User: The target is a cyanophage baseplate Pam3 plug gp18 domain-containing protein from Parablautia intestinalis.

Target sequence: MEYIQVPDMNDSFSRVILCQKEYLIRFLYNGEHDYWSFGVYDTGKNILLQHRKIVPVAPLTHFDVSVHIPQGIFGCFTNLKHVGRKDFANGNVEFAFIPWEDLEVWRKENEIIR

Starting nanobody: QVQLVETGGGLVQTGGSLRLSCKASGRIVRLIRMGWFRQAPGKERDFVAKIRWDDGVTTYADSVKGRFTISRDNASNMVYLLMNNLKPEDTAVYYCAALVLELGEGGELVFNYYWGQGTQVTVSS

Co-folded model of the target and the binder:
């Protein structure tokens, strides 16, 4: 699992290494409707995962079977009911990536221990 | 089902210290983070401190920085709050909270927030 810093900017690209591959994550803040969204891009800024609203739900997002996207889920970790403009910068909300490999290890460990 | 149980609350004098403990138990696939919140009479529940379970990174509310210390024991699924230099303003019910990864009814992995029942801390003058 990796925690991803969300820049204190309305529109940003962050370089990340996920599953040993480099990506750009774009974070957009919509000031008119007070929400954040993210999209995943290759290093040439071609979109790989369309923008999705960041909401305070433990997201098991449905991804297609493309091998070009990061192999895992993105999570938004908070006890807040809404993710506002300053909530990443203040540390109230955390953004993370969980590889499928980590989820499978954790699932199998739970089954074995039981 | 996951349960959080707080212990260590009580009555102390101003300037005193307390150590709160919270145990997470039940069908846990993974703890993601644990933390402490507090609620004074007639007020909303306020953030106190949190700790990321995997790497131990801590975050504190400004009102408790330098006085309170959050820590964890990964092996026992325990989180602690050491409260030093207590003030009457710290009087509240203290709640343990956890973000947990667990198995859903269909065997899917889900994240859930859990709260403890709370423990009373009273700081007298």
């Amino acid at each position: 699992m990796e925690y991803i810093q969300v820049p204190d900017m309305n529109d940003s690209f962050s370089r990340v290494i996920l599953c040993q591959k480099e990506y750009l994550i774009r974070f957009l803040y919509n000031g008119e409707h007070d929400y954040w969204s993210f999209g995943v891009y290759d290093t040439g800024k071609n979109i790989l995962l369309q923008h999705r609203k960041i909401v305070p739900v433990a997201p098991l997002t449905h991804f297609d079977v493309s091998v070009h996207i990061p192999q895992g889920i993105f999570g938004c970790f908070t006890n807040l009911k809404h993710v506002g403009r300053k909530d990443f910068a203040n540390g109230n909300v955390e953004f993370a990536f969980i590889p499928w490999e980590d989820l499978e290890v954790w699932r199998k460990e739970n089954e074995i221990i039981r | 089902q996951v349960q959080l149980v707080e212990t260590g609350g009580g009555l102390v004098q101003t300037g005193g210290s307390l150590r709160l403990s919270c145990k997470a138990s039940g069908r846990i696939v993974r703890l993601i983070r644990m933390g402490w919140f507090r609620q004074a009479p007639g007020k909303e529940r306020d953030f106190v401190a949190k700790i990321r379970w995997d790497d131990g990174v801590t975050t504190y509310a400004d009102s408790v920085k330098g006085r309170f210390t959050i820590s964890r024991d990964n092996a026992s699924n325990m989180v602690y709050l050491l409260m030093n230099n207590l003030k009457p303003e710290d009087t509240a019910v203290y709640y343990c909270a956890a973000l947990v990864l667990e198995l859903g009814e269909g065997g899917e992995l889900v994240f859930n927030y859990y709260w403890g029942q709370g423990t009373q801390v009273t700081v007298s003058s």

What is the site like?

Expert: It combines hydrophobic target residues, including Phe77 on a strand and Trp106 on a helix, with acidic Glu94 and a polar loop carrying Thr78 and Asn79. All structures, gains, losses and neutral results here are computed, not measured. Numbering is sequential along each chain, without an antibody scheme.

User: The first step is p.Arg33Val/p.Asp54Glu. Binder Arg33 touches target Phe77, hydrogen-bonds to its backbone and salt-bridges Glu94; binder Asp54 touches target Met1. Describe how the variant binds.

Expert: It is predicted to bind far more weakly, so the start remains the working design. No reliable pose emerges, and neither mutation can be blamed alone.

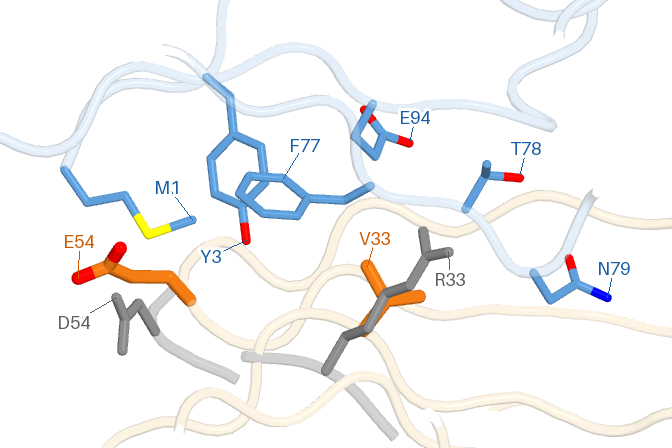
Mutations p.Arg33Val/p.Asp54Glu, with old side chains gray, new ones orange, and target residues, including Met1, Phe77 and Glu94, blue. In every panel, a dashed line is a polar contact in that particular model; the description keeps to bonds found in a majority of the models.

User: Binder Arg52 rests against target Tyr3 and salt-bridges Glu94, while binder Glu108 grazes target Arg107. How does p.Arg52Ser/p.Glu108Trp affect recognition?

Expert: Predicted recognition suffers badly, with no dependable placement. Losing the salt bridge may matter, but the pair obscures the cause.

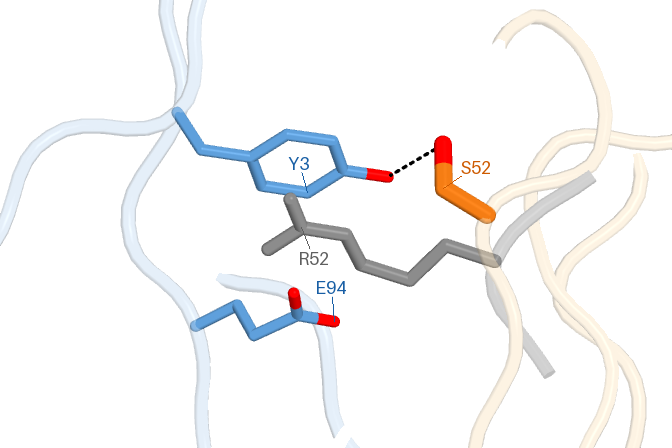
Mutation p.Arg52Ser beside target Tyr3 and Glu94.

User: Say we introduce p.Leu99Glu in CDR3, where leucine lies against target Phe77. Gain, loss or no real change?

Expert: A large predicted loss, without a trustworthy pose. Burying a negative charge beside that ring is probably costly.

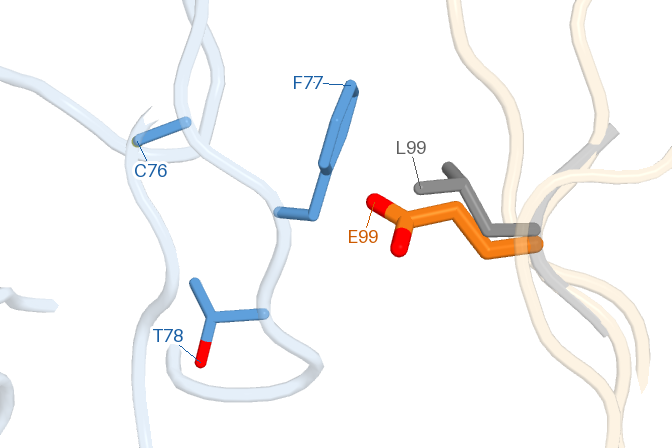
Mutation p.Leu99Glu near target Cys76, Phe77 and Thr78.

User: Binder Asp55 in CDR2 only brushes target Tyr3. Would p.Asp55Val leave binding unaffected?

Expert: No, predicted binding drops sharply, and the pose becomes uncertain. So slight a contact doesn't explain this.

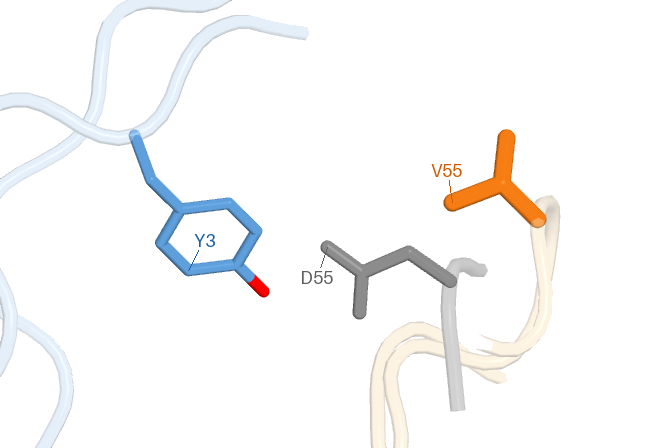
Mutation p.Asp55Val beside target Tyr3.

User: How does p.Arg52Leu look, replacing just the CDR2 arginine that meets target Tyr3 and Glu94?

Expert: Poor; modelled binding deteriorates greatly, leaving no convincing pose. Leucine cannot form a salt bridge, which suggests the positive charge matters.

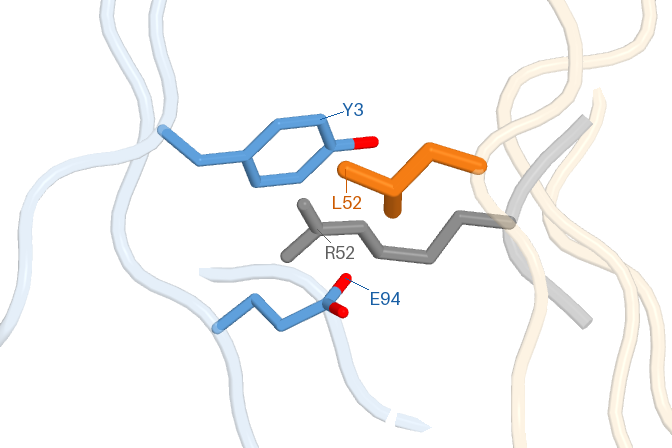
Mutation p.Arg52Leu with target Tyr3 and Glu94.

User: Choose a label for p.Leu99Asn, at the leucine touching target Phe77: beneficial, detrimental or neutral.

Expert: Beneficial in the prediction, and this becomes the working design. Binder Asn99 still touches target Phe77, and now meets Thr78 and hydrogen-bonds to its backbone. A neutral amide seems to satisfy that backbone without the cost of glutamate's charge.

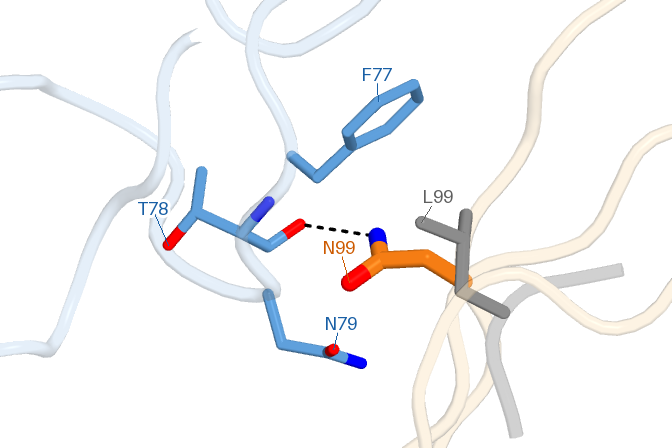
Mutation p.Leu99Asn near target Phe77, Thr78 and Asn79.

User: Describe how p.Arg52Tyr compares with this working design, whose arginine contacts target Tyr3 and pairs with Glu94.

Expert: It is expected to bind far more weakly. Tyrosine touches both residues and hydrogen-bonds to Glu94, but a neutral donor apparently cannot replace the salt bridge.

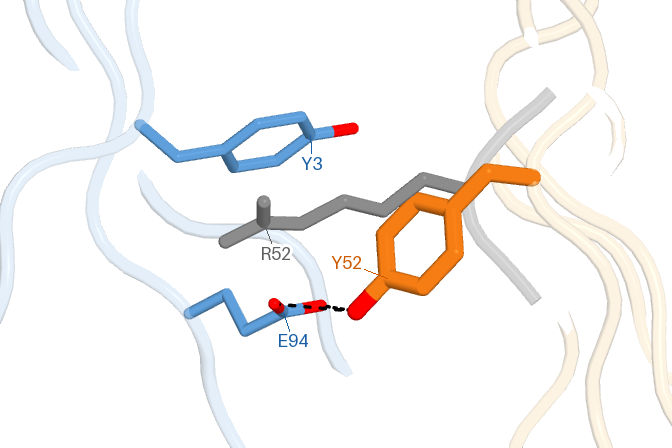
Mutation p.Arg52Tyr beside target Tyr3 and Glu94.

User: Binder Arg33 in CDR1 now hydrogen-bonds to the backbones of target Phe77 and Asn92 while pairing with Glu94. What does p.Arg33Lys do to recognition?

Expert: Computed recognition suffers. Lysine keeps the Phe77 and Glu94 interactions but loses Asn92. The pose shifts, and binder Lys50 loses its own salt bridge to target Glu94. Preserving charge at position 33 seems insufficient.

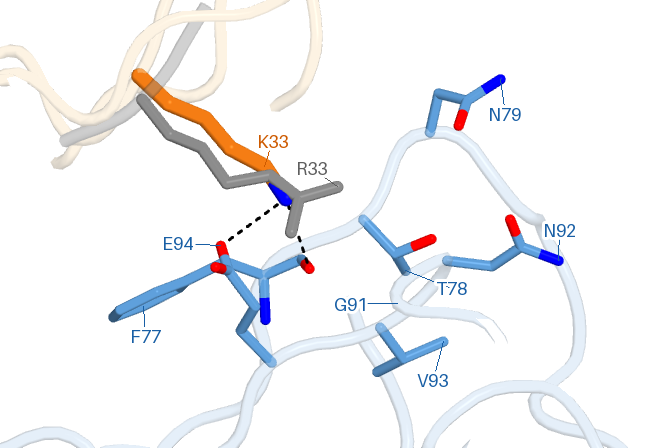
Mutation p.Arg33Lys near target Phe77, Asn92 and Glu94.

User: Say we make p.Leu103Glu, where the binder's CDR3 leucine skims target Arg107 and Asn110. Gain, loss or no real change?

Expert: No real change is predicted, so leucine stays. Glutamate forms a salt bridge with target Arg107, but at the rim, competition from water may cancel the benefit.

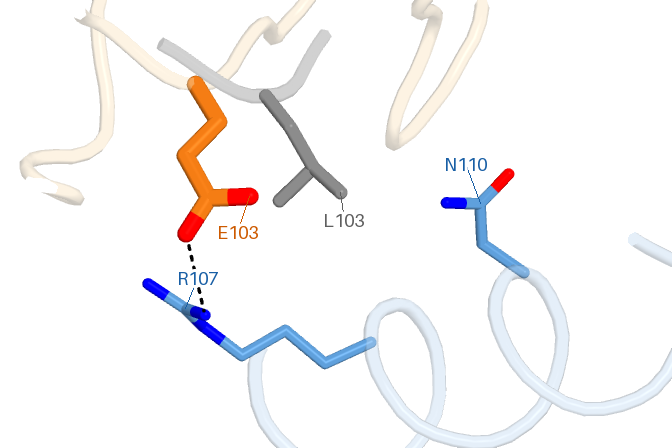
Mutation p.Leu103Glu with target Arg107 and Asn110.

User: Binder Thr59 in CDR2 scarcely reaches target Gly91. Is it true that p.Thr59Ser leaves binding unaffected?

Expert: Yes, predicted binding is essentially unaffected, and threonine is retained. Serine lightly touches target Asn90 and Gly91, so the missing methyl group probably contributes little.

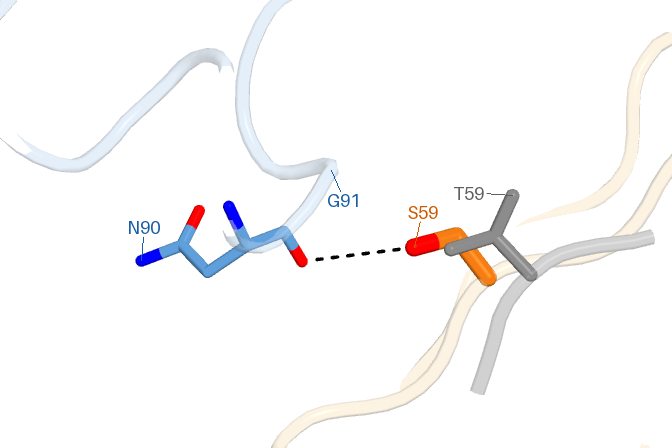
Mutation p.Thr59Ser beside target Asn90 and Gly91.

User: In CDR3, binder Leu101 contacts target Trp106, and binder Tyr113 contacts target Val57 and Asn79. How does p.Leu101Val/p.Tyr113Ala look?

Expert: Promising: predicted binding improves, and both mutations join the working design. Valine still meets Trp106, while alanine keeps Asn79 but gives up Val57. Binder Ile32 and Phe47 gain contacts with target Met1 and Gly91, respectively. Smaller side chains may let the nanobody settle better, though neither mutation earns separate credit.

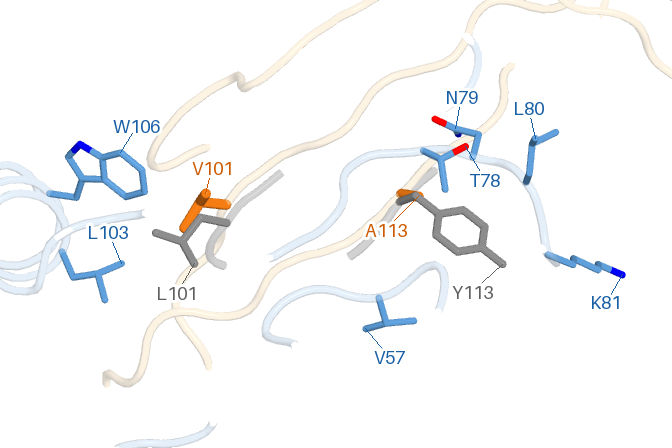
Mutations p.Leu101Val/p.Tyr113Ala near target Val57, Asn79 and Trp106.

User: Binder Arg27 has no lasting target contact, while binder Lys50 touches target Gly91 and salt-bridges Glu94. Is p.Arg27Thr/p.Lys50Glu beneficial, detrimental or neutral?

Expert: Detrimental, as modelled. Threonine just reaches target Arg114, and the new glutamate sits close to target Glu94. Repulsion between the acids is plausible, although this step doesn't isolate it.

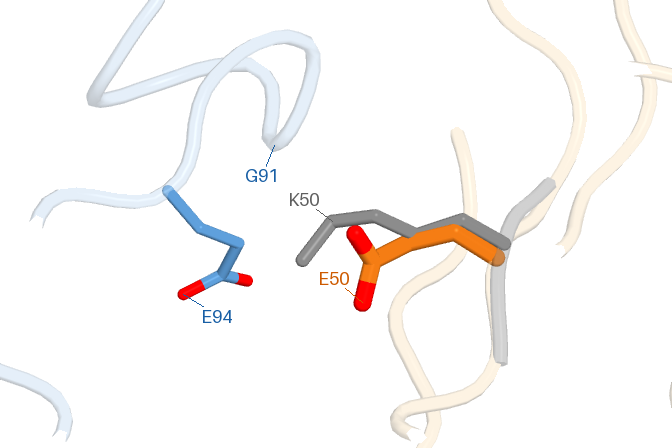
Mutation p.Lys50Glu beside target Gly91 and Glu94.

User: Binder Phe111 in CDR3 nestles among target Ile73, Phe77, Ile98 and Trp106. Describe how p.Phe111His binds relative to the working design.

Expert: Far more weakly, by prediction, and no pose is well supported. Smaller, more polar histidine probably suits this hydrophobic pocket poorly.

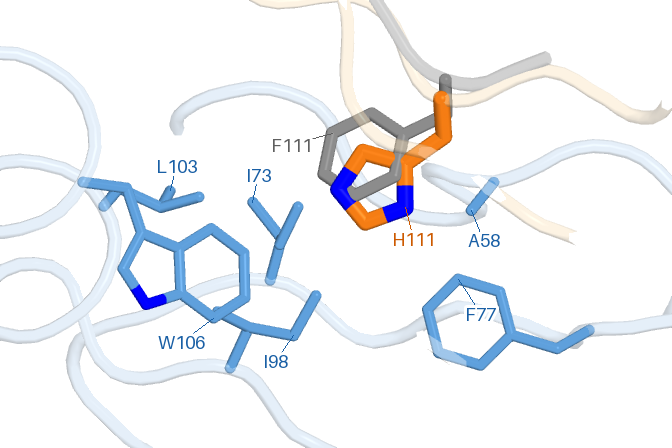
Mutation p.Phe111His laid onto the earlier design's pose, among target Ile73, Phe77, Ile98 and Trp106.

User: Binder Val29 in CDR1 leans on target Trp106 and Asn110. Help me understand the effect of p.Val29Ile on recognition.

Expert: Predicted recognition looks essentially the same, so valine stays. Isoleucine touches the same residues, and its extra carbon apparently adds little.

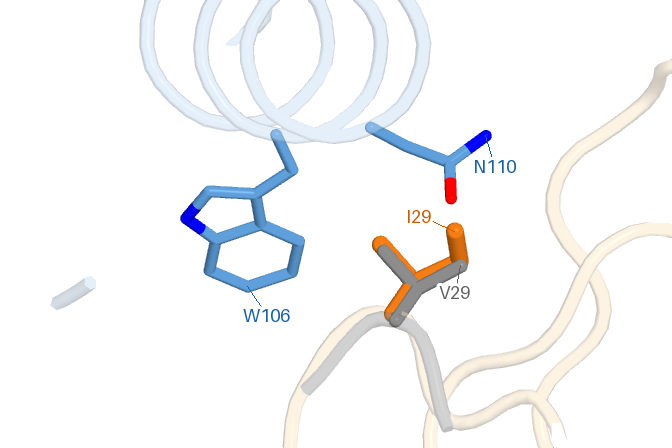
Mutation p.Val29Ile with target Trp106 and Asn110.

User: Say we introduce p.Asn99Asp, where asparagine touches target Phe77 and hydrogen-bonds to the Thr78 backbone. Gain, loss or no real change?

Expert: A large computed loss. Aspartate keeps those interactions and nearly the same shape, which points to charge. As with glutamate here, stripping water from an acid probably costs too much.

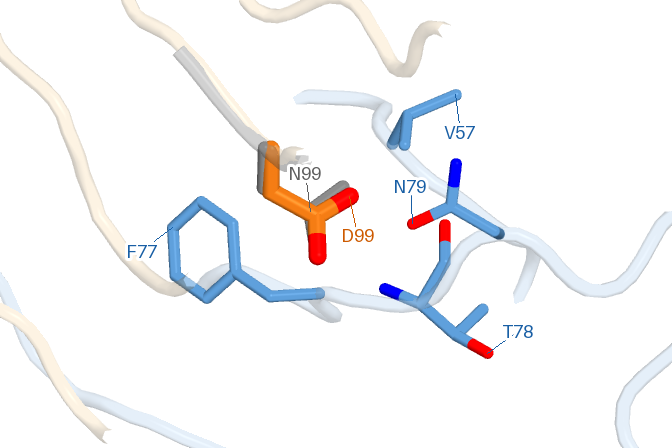
Mutation p.Asn99Asp near target Phe77, Thr78 and Asn79.

User: Would p.Arg33Ile leave binding unaffected? The arginine bonds to the backbones of target Phe77 and Asn92 and salt-bridges Glu94.

Expert: No, predicted binding rises, and the mutation enters the working design. Isoleucine gives up those bonds and rests against target Glu94, while binder Asn99 gains a hydrogen bond to target Asn79. With binder Lys50 and Arg52 already pairing with Glu94, another positive charge may be unnecessary. The earlier valine is smaller and comes with p.Asp54Glu; either difference could account for its contrasting result.

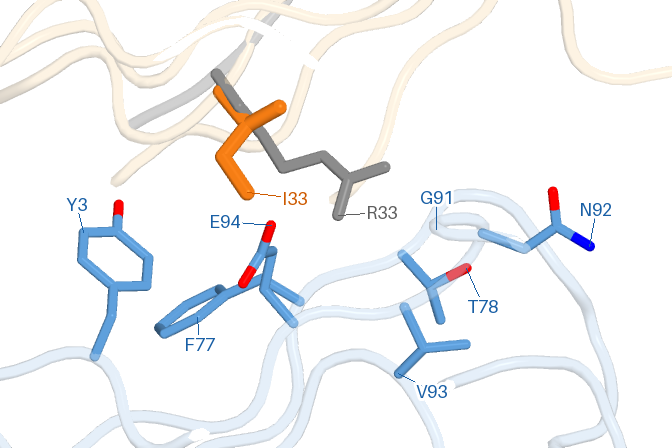
Mutation p.Arg33Ile near target Phe77, Asn92 and Glu94.

User: Binder Ile32 in CDR1 sits against target Met1, Phe77 and Trp106. How does p.Ile32Trp look?

Expert: Poor; predicted binding deteriorates severely. Tryptophan keeps those neighbours and adds target Ile98, so the contacts alone don't explain it. Its bulk may strain the fit.

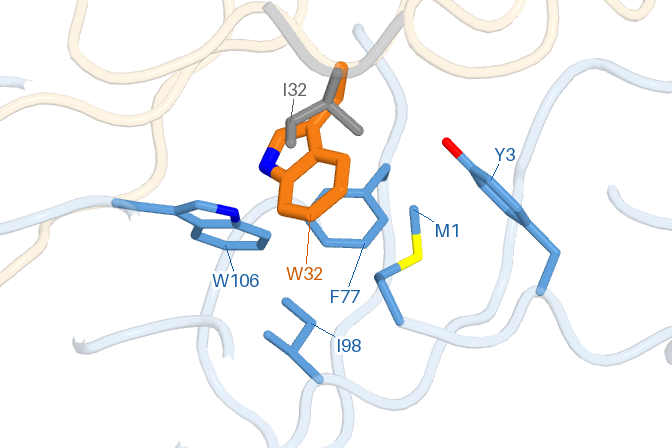
Mutation p.Ile32Trp among target Met1, Phe77, Ile98 and Trp106.

User: Which design is best overall, and what does this target want?

Expert: The best carries p.Arg33Ile/p.Leu99Asn/p.Leu101Val/p.Tyr113Ala. It is predicted to bind far better than the start, with a confidently modelled interface.

Final sequence: QVQLVETGGGLVQTGGSLRLSCKASGRIVRLIIMGWFRQAPGKERDFVAKIRWDDGVTTYADSVKGRFTISRDNASNMVYLLMNNLKPEDTAVYYCAANVVELGEGGELVFNAYWGQGTQVTVSS

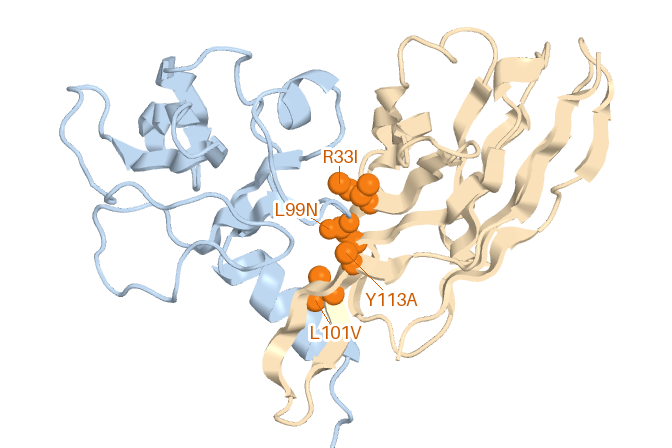
The final complex, with the target pale blue, the binder pale orange and side chains differing from the start as orange spheres.

The predictions favor hydrophobic coverage of target Phe77, Trp106 and their neighbours: phenylalanine at binder position 111, isoleucine at 32, and valine or isoleucine at 29. Valine at 101 and alanine at 113 are favored as a pair. Binder position 99 does best with a neutral amide that hydrogen-bonds to target Thr78 and Asn79. Around target Glu94, the preference is for binder Arg52, probably Lys50, and nonpolar Ile33.

They argue against acids at binder position 99 and probably 50, uncharged replacements at 52, histidine at 111, tryptophan at 32, lysine at 33 and valine at 55. An extra salt bridge at the rim brings no predicted gain, so matching size and charge within the interface appears to matter more than adding contacts.